# Mutating a minibinder against Clostridium Imm1

The surface that this minibinder covered on Imm1, an immunity protein from Clostridium, consisted of several strands and an adjoining loop. The strands offered hydrophobic side chains, a glutamate and backbone groups available for hydrogen bonding, while the loop presented a phenylalanine beside lysines. The 94-residue binder met this surface with its second and third helices and the loop between them.

Target sequence: MDFSSLVLMEVDPKDKKFLRELGSYEVSQGAEYITKFYCDGSDIFINFQTDRDVEDWEYSAIFYVFSKEAFANNGYKIEDKDDEYNPSWIVSFPYTEDREEIQKNLDLIGEIIESSLKDAYKEILGKEEEYK

Starting binder sequence: GLTEEEAEEKLEELRQEMYEVLDGIMEDYGIDVNATEKVKAFYAFLKTYIDDMVDNFDPKVYPDPEELERIMFELVDRVDERIREGVEVALANQ

Predicted complex (target, then binder):
């Protein structure tokens, strides 16, 4: 499948409980890494992680080498989410009612996710002994 | 609260119920999901929508079982309504 459908869910900022569906969006590049797409009323959040289960040494290695610069250079906030089985992150940007703007940001974020994780996978090749 | 295993079981329950709703709607409108490549693509898109609704939902934020059950029913109702709207638009554009 060349595309995935992503539903933007609005959640309560205090307890993250579901409020309503805000709309559906398309994503192709980076879709396999995205695990959640939601809005807290002020910001849109995208959770992403590796597209496969990683070994213990890979978890530390990927977090260490993963570059956040492309996200920051495009005005996105990004944080580590280190309470998952696999290396994970949360990207955020302000919510607007402009569907076209949301779709544009989702497309760009998907592209950056894919390139950043592929770069991280390449960077850790042959480094198992360093991370044990 | 729910364990990871219990949350996964709830999500699978929700997914299967939404798939049943989808198939029921296709039957209600007399749509053979294997009729053409266009219909197959539309059906696949609707399943992707369901999968995304389910995978984006977090049952672990609902410690009260009655509240969790209520919101899951609400989600199924919303999916039912949205799919019917999509089908009616698709049929109108034939």
């Amino acid at each position: 499948m060349d595309f995935s459908s992503l539903v933007l869910m609005e959640v309560d900022p205090k307890d993250k409980k579901f409020l309503r569906e805000l709309g559906s969006y398309e994503v192709s590049q980076g879709a396999e890494y995205i695990t959640k797409f939601y809005c807290d009323g002020s910001d849109i959040f995208i959770n992403f992680q590796t597209d496969r289960d990683v070994e213990d040494w890979e978890y530390s290695a990927i977090f260490y080498v993963f570059s956040k610069e492309a996200f920051a250079n495009n005005g996105y906030k990004i944080e580590d989410k280190d309470d998952e089985y696999n290396p994970s992150w949360i990207v955020s940007f302000p919510y607007t009612e402009d569907r076209e703007e949301i779709q544009k940001n989702l497309d760009l974020i998907g592209e950056i996710i894919e390139s950043s994780l592929k770069d991280a996978y390449k960077e850790i090749l042959g480094k198992e002994e360093e991370y044990k | 609260g729910l364990t990871e295993e219990e949350a996964e079981e709830k999500l699978e329950e929700l997914r299967q119920e939404m798939y049943e709703v989808l198939d029921g709607i296709m039957e209600d409108y007399g749509i053979d999901v294997n009729a053409t490549e266009k219909v197959k693509a539309f059906y696949a898109f609707l399943k992707t929508y369901i999968d995304d609704m389910v995978d984006n939902f977090d049952p672990k934020v609902y410690p009260d079982p009655e509240e969790l059950e209520r919101i899951m029913f609400e989600l199924v109702d919303r999916v039912d309504e949205r799919i019917r709207e999509g089908v009616e638009v698709a049929l109108a554009n034939q």

All structures here were computed, and every change in binding was predicted rather than measured. Each step made one mutation in the parent, meaning the best design up to that point.

## Helices 2 and 3 across the strands and loop

R78D came out far behind the starting design in the prediction. The binder's Arg78, on helix 3, had rested against the target's Phe18, and the variant could not be placed reliably. Aspartate probably suited this spot poorly, being short and negatively charged near an aromatic ring and the target's Glu21.

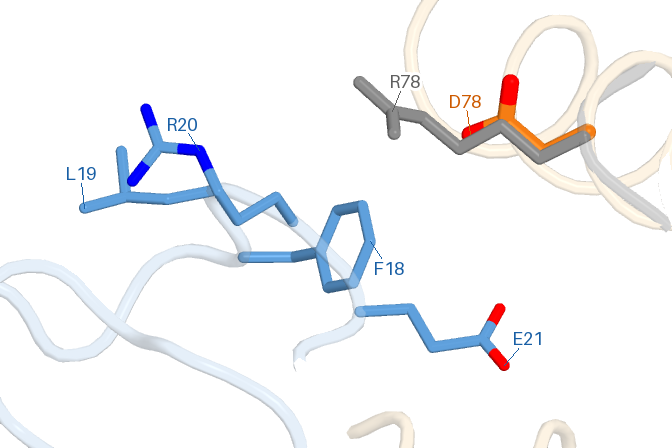
R78D laid onto the parent's pose, with the old side chain in gray, the new one in orange and target residues Phe18, Leu19, Arg20 and Glu21 in blue. Each close-up shows one of several predicted models, with close polar atoms joined by dashes; the discussion ignores those that don't recur across predictions.

R82H was predicted to bind worse. One turn further along helix 3, the binder's Arg82 had formed a salt bridge with the target's Glu21. Histidine is shorter and mostly uncharged, so it may have failed to replace that pairing, although its pose was uncertain.

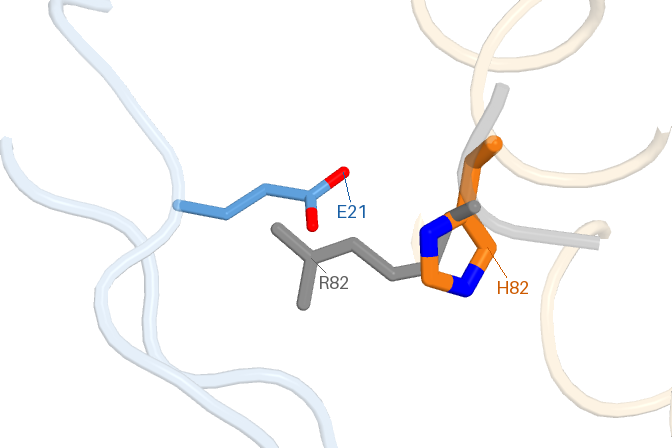
R82H beside the target's Glu21.

The calculation strongly disfavored Y49N. On binder helix 2, Tyr49 had lain against the target's Val7 and Glu21 and hydrogen-bonded to the glutamate. No dependable pose emerged for the variant, but asparagine presumably lacked the reach and broad ring surface to do both jobs.

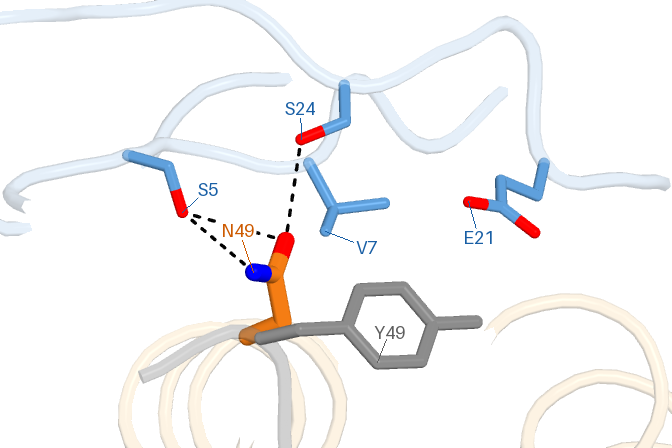
Y49N with target residues Ser5, Val7, Glu21 and Ser24.

I71D scored below the parent. Ile71, on binder helix 3, had been among the side chains around the target's Phe18. The variant's placement was doubtful, leaving the cost of a charge in hydrophobic surroundings as a plausible reason.

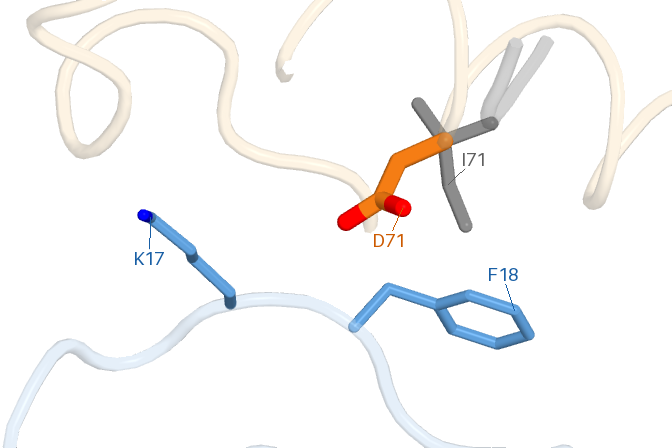
I71D near the target's Lys17 and Phe18.

With N56Y, predicted binding was much worse. The binder's Asn56, on helix 2, had hydrogen-bonded to the backbone of the target's Val7 and Phe37 while touching its Met9 and Phe37. A side-chain amide can donate and accept hydrogen bonds within a small space, an arrangement that bulky tyrosine probably could not copy. The variant had no trustworthy pose, and the starting design remained the parent.

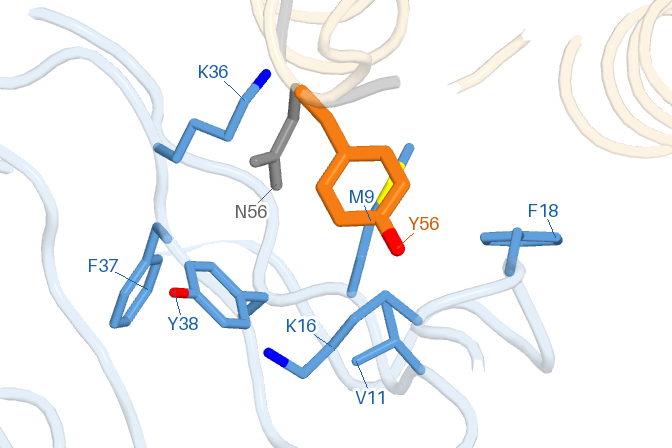
N56Y laid onto the parent's pose, among target residues including Met9, Phe18, Lys36 and Phe37.

## Along helix 3 and out to helix 1

R78I came out ahead in the prediction and became the parent. Like the arginine before it, the binder's Ile78 lay against the target's Phe18. On binder helix 2, Phe45 gained contact with the target's Ser5, and Thr48 switched from packing against that serine to hydrogen-bonding with its backbone. A compact hydrophobic side chain may have fitted the ring better than either charged residue.

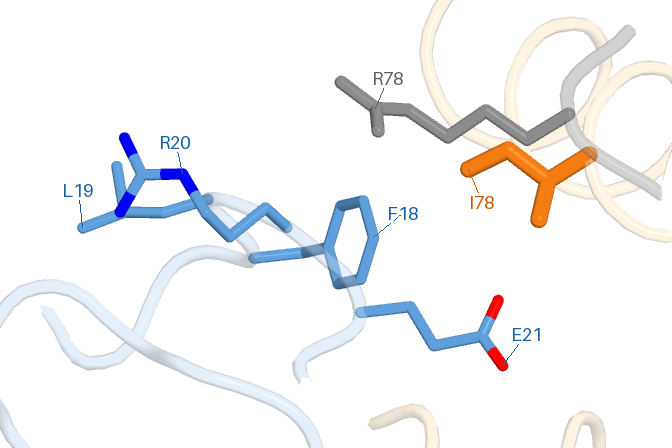
R78I with target residues Phe18, Leu19, Arg20 and Glu21.

G86K was favored by the calculation and was carried forward with R78I. Gly86, on binder helix 3, had made no consistent contact, whereas lysine reached the target's Ser24 with a hydrogen bond. The binder's Ile78 also gained contact with the target's Glu21. The new bond may explain the gain, although replacing glycine can also steady a helix.

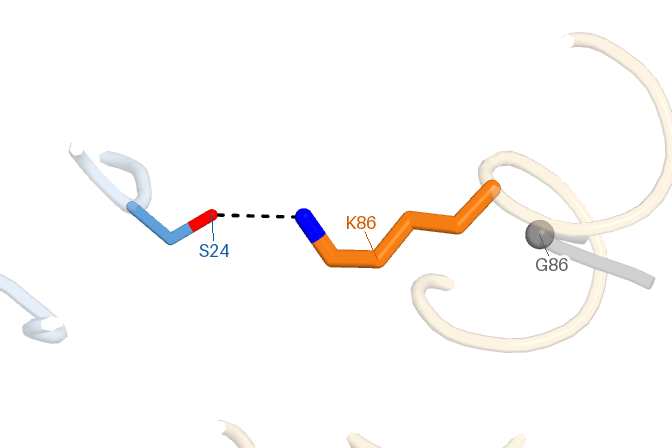
G86K beside the target's Ser24.

D23E scored about level with the parent and was not kept. Neither acid at this position on binder helix 1 engaged the target steadily, which fitted the neutral result. The binder's Ile71 lost contact with the target's Phe18 at no evident cost.

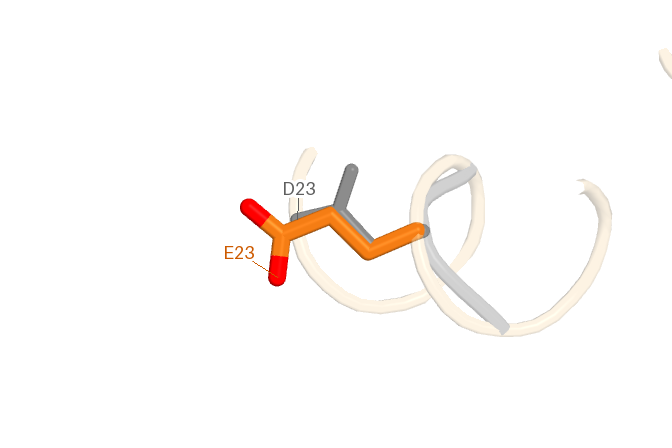
D23E, with no target residue close enough to be drawn.

I78F was predicted to bind far worse. The binder's Ile78 had fitted against the target's Phe18 and Glu21, while phenylalanine left the pose unresolved. Hydrophobic character alone was evidently insufficient at this position, and the larger, rigid ring may have crowded the site.

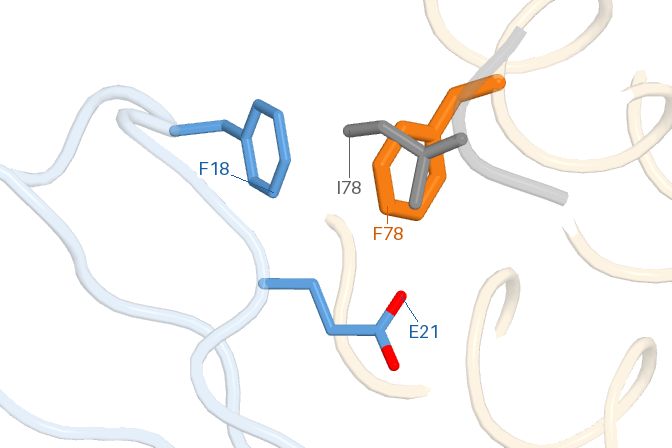
I78F with the target's Phe18 and Glu21.

## Helix 2 along the target's strands

F45Y fell behind the parent in the prediction. The binder's Phe45 had touched the target's Ser4, Ser5 and Glu26, but tyrosine retained only Ser5. The binder's Ile78 also lost contact with the target's Glu21. The added hydroxyl perhaps made the side chain too long to settle in the same place.

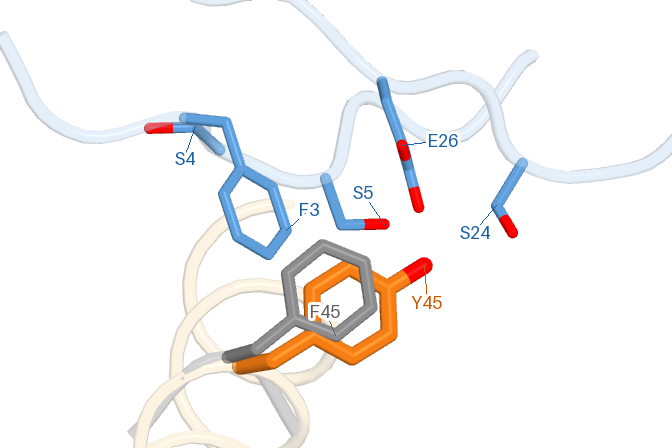
F45Y among target residues Phe3, Ser4, Ser5, Ser24 and Glu26.

D52S scored far above the parent and was kept alongside R78I and G86K. At binder position 52, both aspartate and serine lay against the target's Leu6 and Val7 and hydrogen-bonded to the Val7 backbone. Elsewhere, the binder's Ile71 lost contact with the target's Phe18, so the contacts did not explain the gain. One inference is that serine made the same bond without the cost of stripping water from a charge.

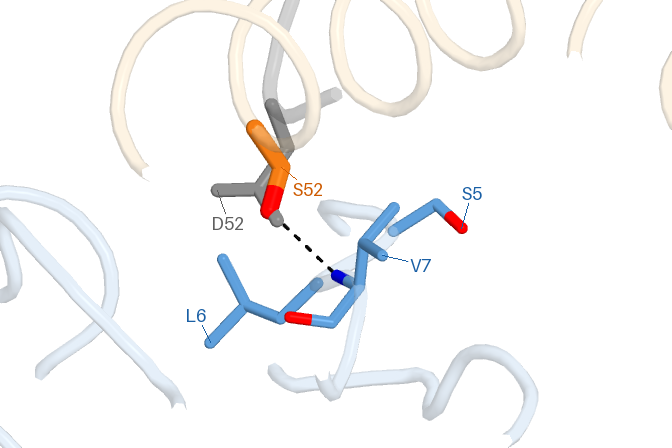
D52S with target residues Ser5, Leu6 and Val7.

F45N left predicted binding about unchanged, and the parent stayed. In that parent, the binder's Phe45 covered the target's Phe3, Ser4, Ser5 and Glu26. Asparagine instead hydrogen-bonded to the Phe3 backbone and to Glu26, while the binder's Tyr49 lost contact with the target's Ser5. The polar bonds apparently made up for the lost packing.

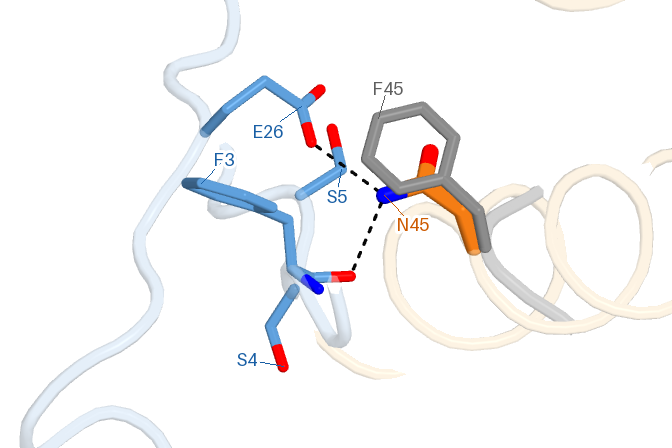
F45N with target residues Phe3, Ser4, Ser5 and Glu26.

The calculation had no clear preference for D55T, which was not adopted. The binder's Thr55 preserved the backbone hydrogen bond that Asp55 had made with the target's Lys36 and added a bond to the backbone of the target's Thr35. An extra hydrogen bond can bring little when it merely replaces one with water, as may have happened here.

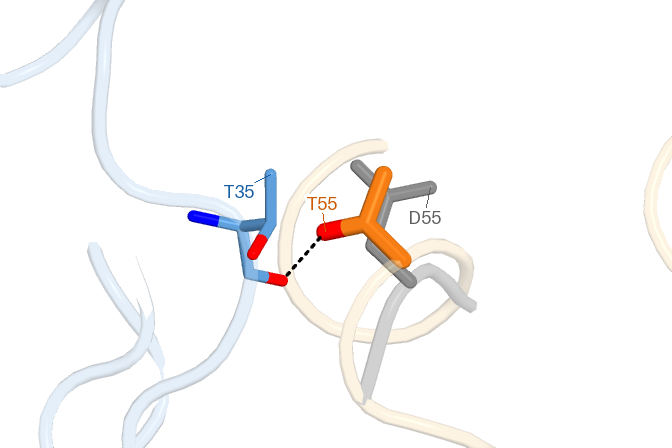
D55T beside the target's Thr35.

## Around the target's charged residues

R82P was heavily disfavored by the calculation. The binder's Arg82 had both leaned on the target's Glu21 and formed a salt bridge with it. Proline made no lasting contact, and the binder took a different pose. Like histidine, it removed a long, positive side chain, and it probably distorted helix 3 as well, since proline lacks a backbone amide hydrogen.

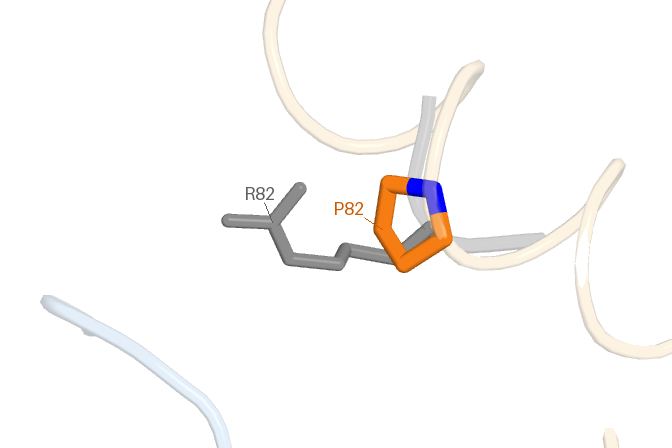
R82P with the old binder laid onto the new pose and no target residue near enough to be drawn.

E74R came out roughly even in the prediction and was set aside. Glu74, on binder helix 3, had only grazed the target's Phe18. Arginine lay against that residue and hydrogen-bonded to the backbone of the target's Leu19. The cost of ordering a long, flexible side chain may have offset these additions.

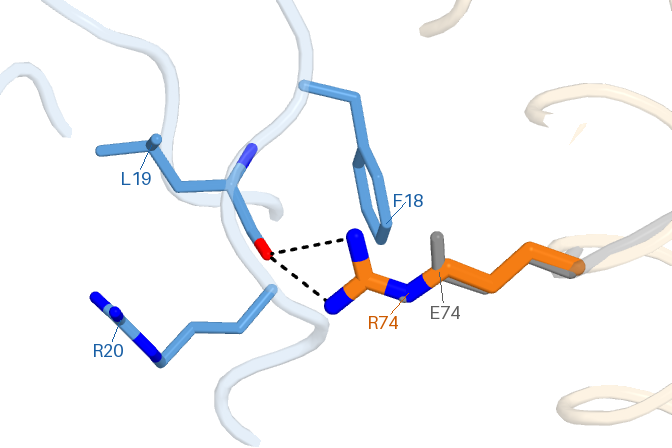
E74R with target residues Phe18, Leu19 and Arg20.

F45T scored about the same as the parent, so phenylalanine stayed. The binder's Thr45 exchanged the ring's broad packing for a hydrogen bond to the backbone of the target's Phe3, and the binder's Tyr49 again lost the target's Ser5. Together with asparagine, this suggested that a small polar residue could stand in for the ring.

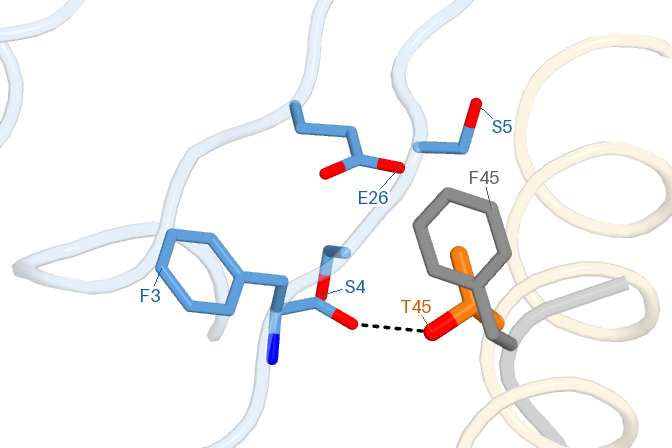
F45T with target residues Phe3, Ser4, Ser5 and Glu26.

E67W was predicted to bind much worse. Glu67, on binder helix 3, had formed a salt bridge with the target's Lys17, whereas tryptophan found no steady partner. The binder also lost the backbone bond from its Asp55 to the target's Lys36 and the contact of its Ile78 with the target's Glu21. Trading the charge pair for a bulky ring seemed to unsettle the wider interface.

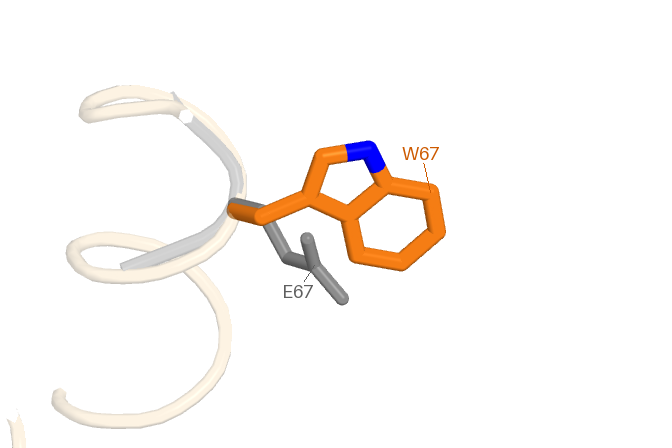
E67W with the old binder laid onto the new pose and no target residue within drawing distance.

## The binder loop beside the target's Met9

F57S scored far below the parent. The binder's Phe57 had only brushed the target's Met9, yet with serine that contact vanished and the pose shifted. The binder's Phe45 left the target's Phe3, Ser4 and Ser5, while its Tyr49 moved onto the target's Met9 and Glu21 and its Met53 onto the target's Phe18. Such a large effect suggested that hydrophobic bulk here supported the binder's own shape.

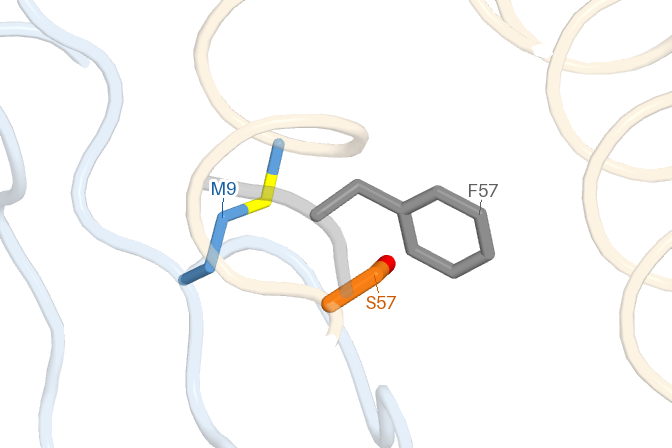
F57S near the target's Met9.

F57L was on a par with the parent in the prediction and was not carried forward. The binder's Leu57 sat against the target's Met9, which phenylalanine had only skimmed. Around the target's Phe18, the binder's Ile71 and Glu74 gained contact as its Ile78 lost it. Leucine apparently supplied the bulk that serine lacked, with no need for a ring.

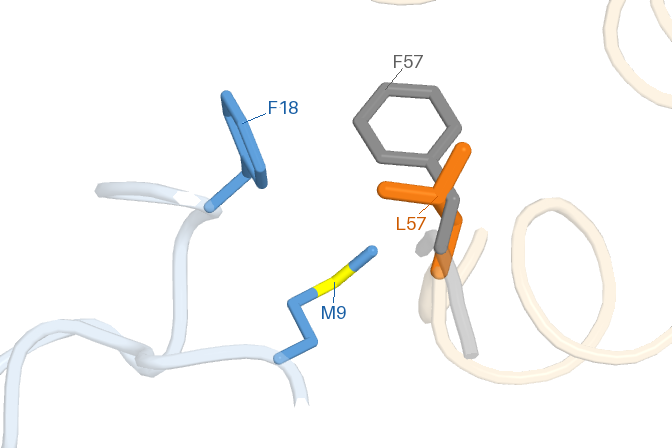
F57L with the target's Met9 and Phe18.

## The whole interface

The best design carried R78I, G86K and D52S. It was predicted to bind far better than the starting design, and its interface was modelled with confidence.

Final binder sequence: GLTEEEAEEKLEELRQEMYEVLDGIMEDYGIDVNATEKVKAFYAFLKTYIDSMVDNFDPKVYPDPEELERIMFELVDIVDERIREKVEVALANQ

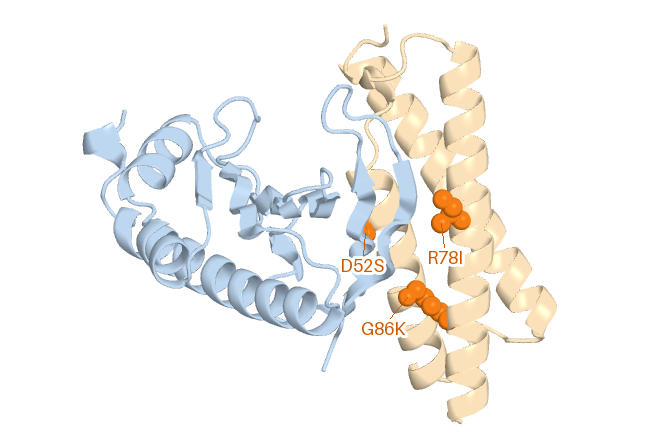
The final complex, with the target in pale blue, the binder in pale orange and the side chains changed by D52S, R78I and G86K as orange spheres.

Along the strands of Imm1, the predictions favored a binder helix with small, neutral side chains that hydrogen-bonded to the target's backbone: Ser52 to the target's Val7, and Asn56 to its Val7 and Phe37. Beside them, the binder's Tyr49 combined aromatic packing with a bond to the target's Glu21. Binder position 45 accepted phenylalanine, asparagine or threonine, while position 57 appeared to need a sizeable hydrophobic residue.

Against the target's Phe18, the calculation preferred a medium-sized aliphatic side chain, isoleucine, at binder position 78. Around that patch it favored complementary polar partners on the binder: Glu67 for the target's Lys17, Arg82 for its Glu21 and Lys86 for its Ser24.

The predictions argued against aspartate at binder positions 52, 71 and 78, and against the larger rings tried at 45, 56, 67 and 78. They also disfavored shrinking the binder's Tyr49 or Phe57 to a small polar residue, and replacing its Arg82 with histidine or proline.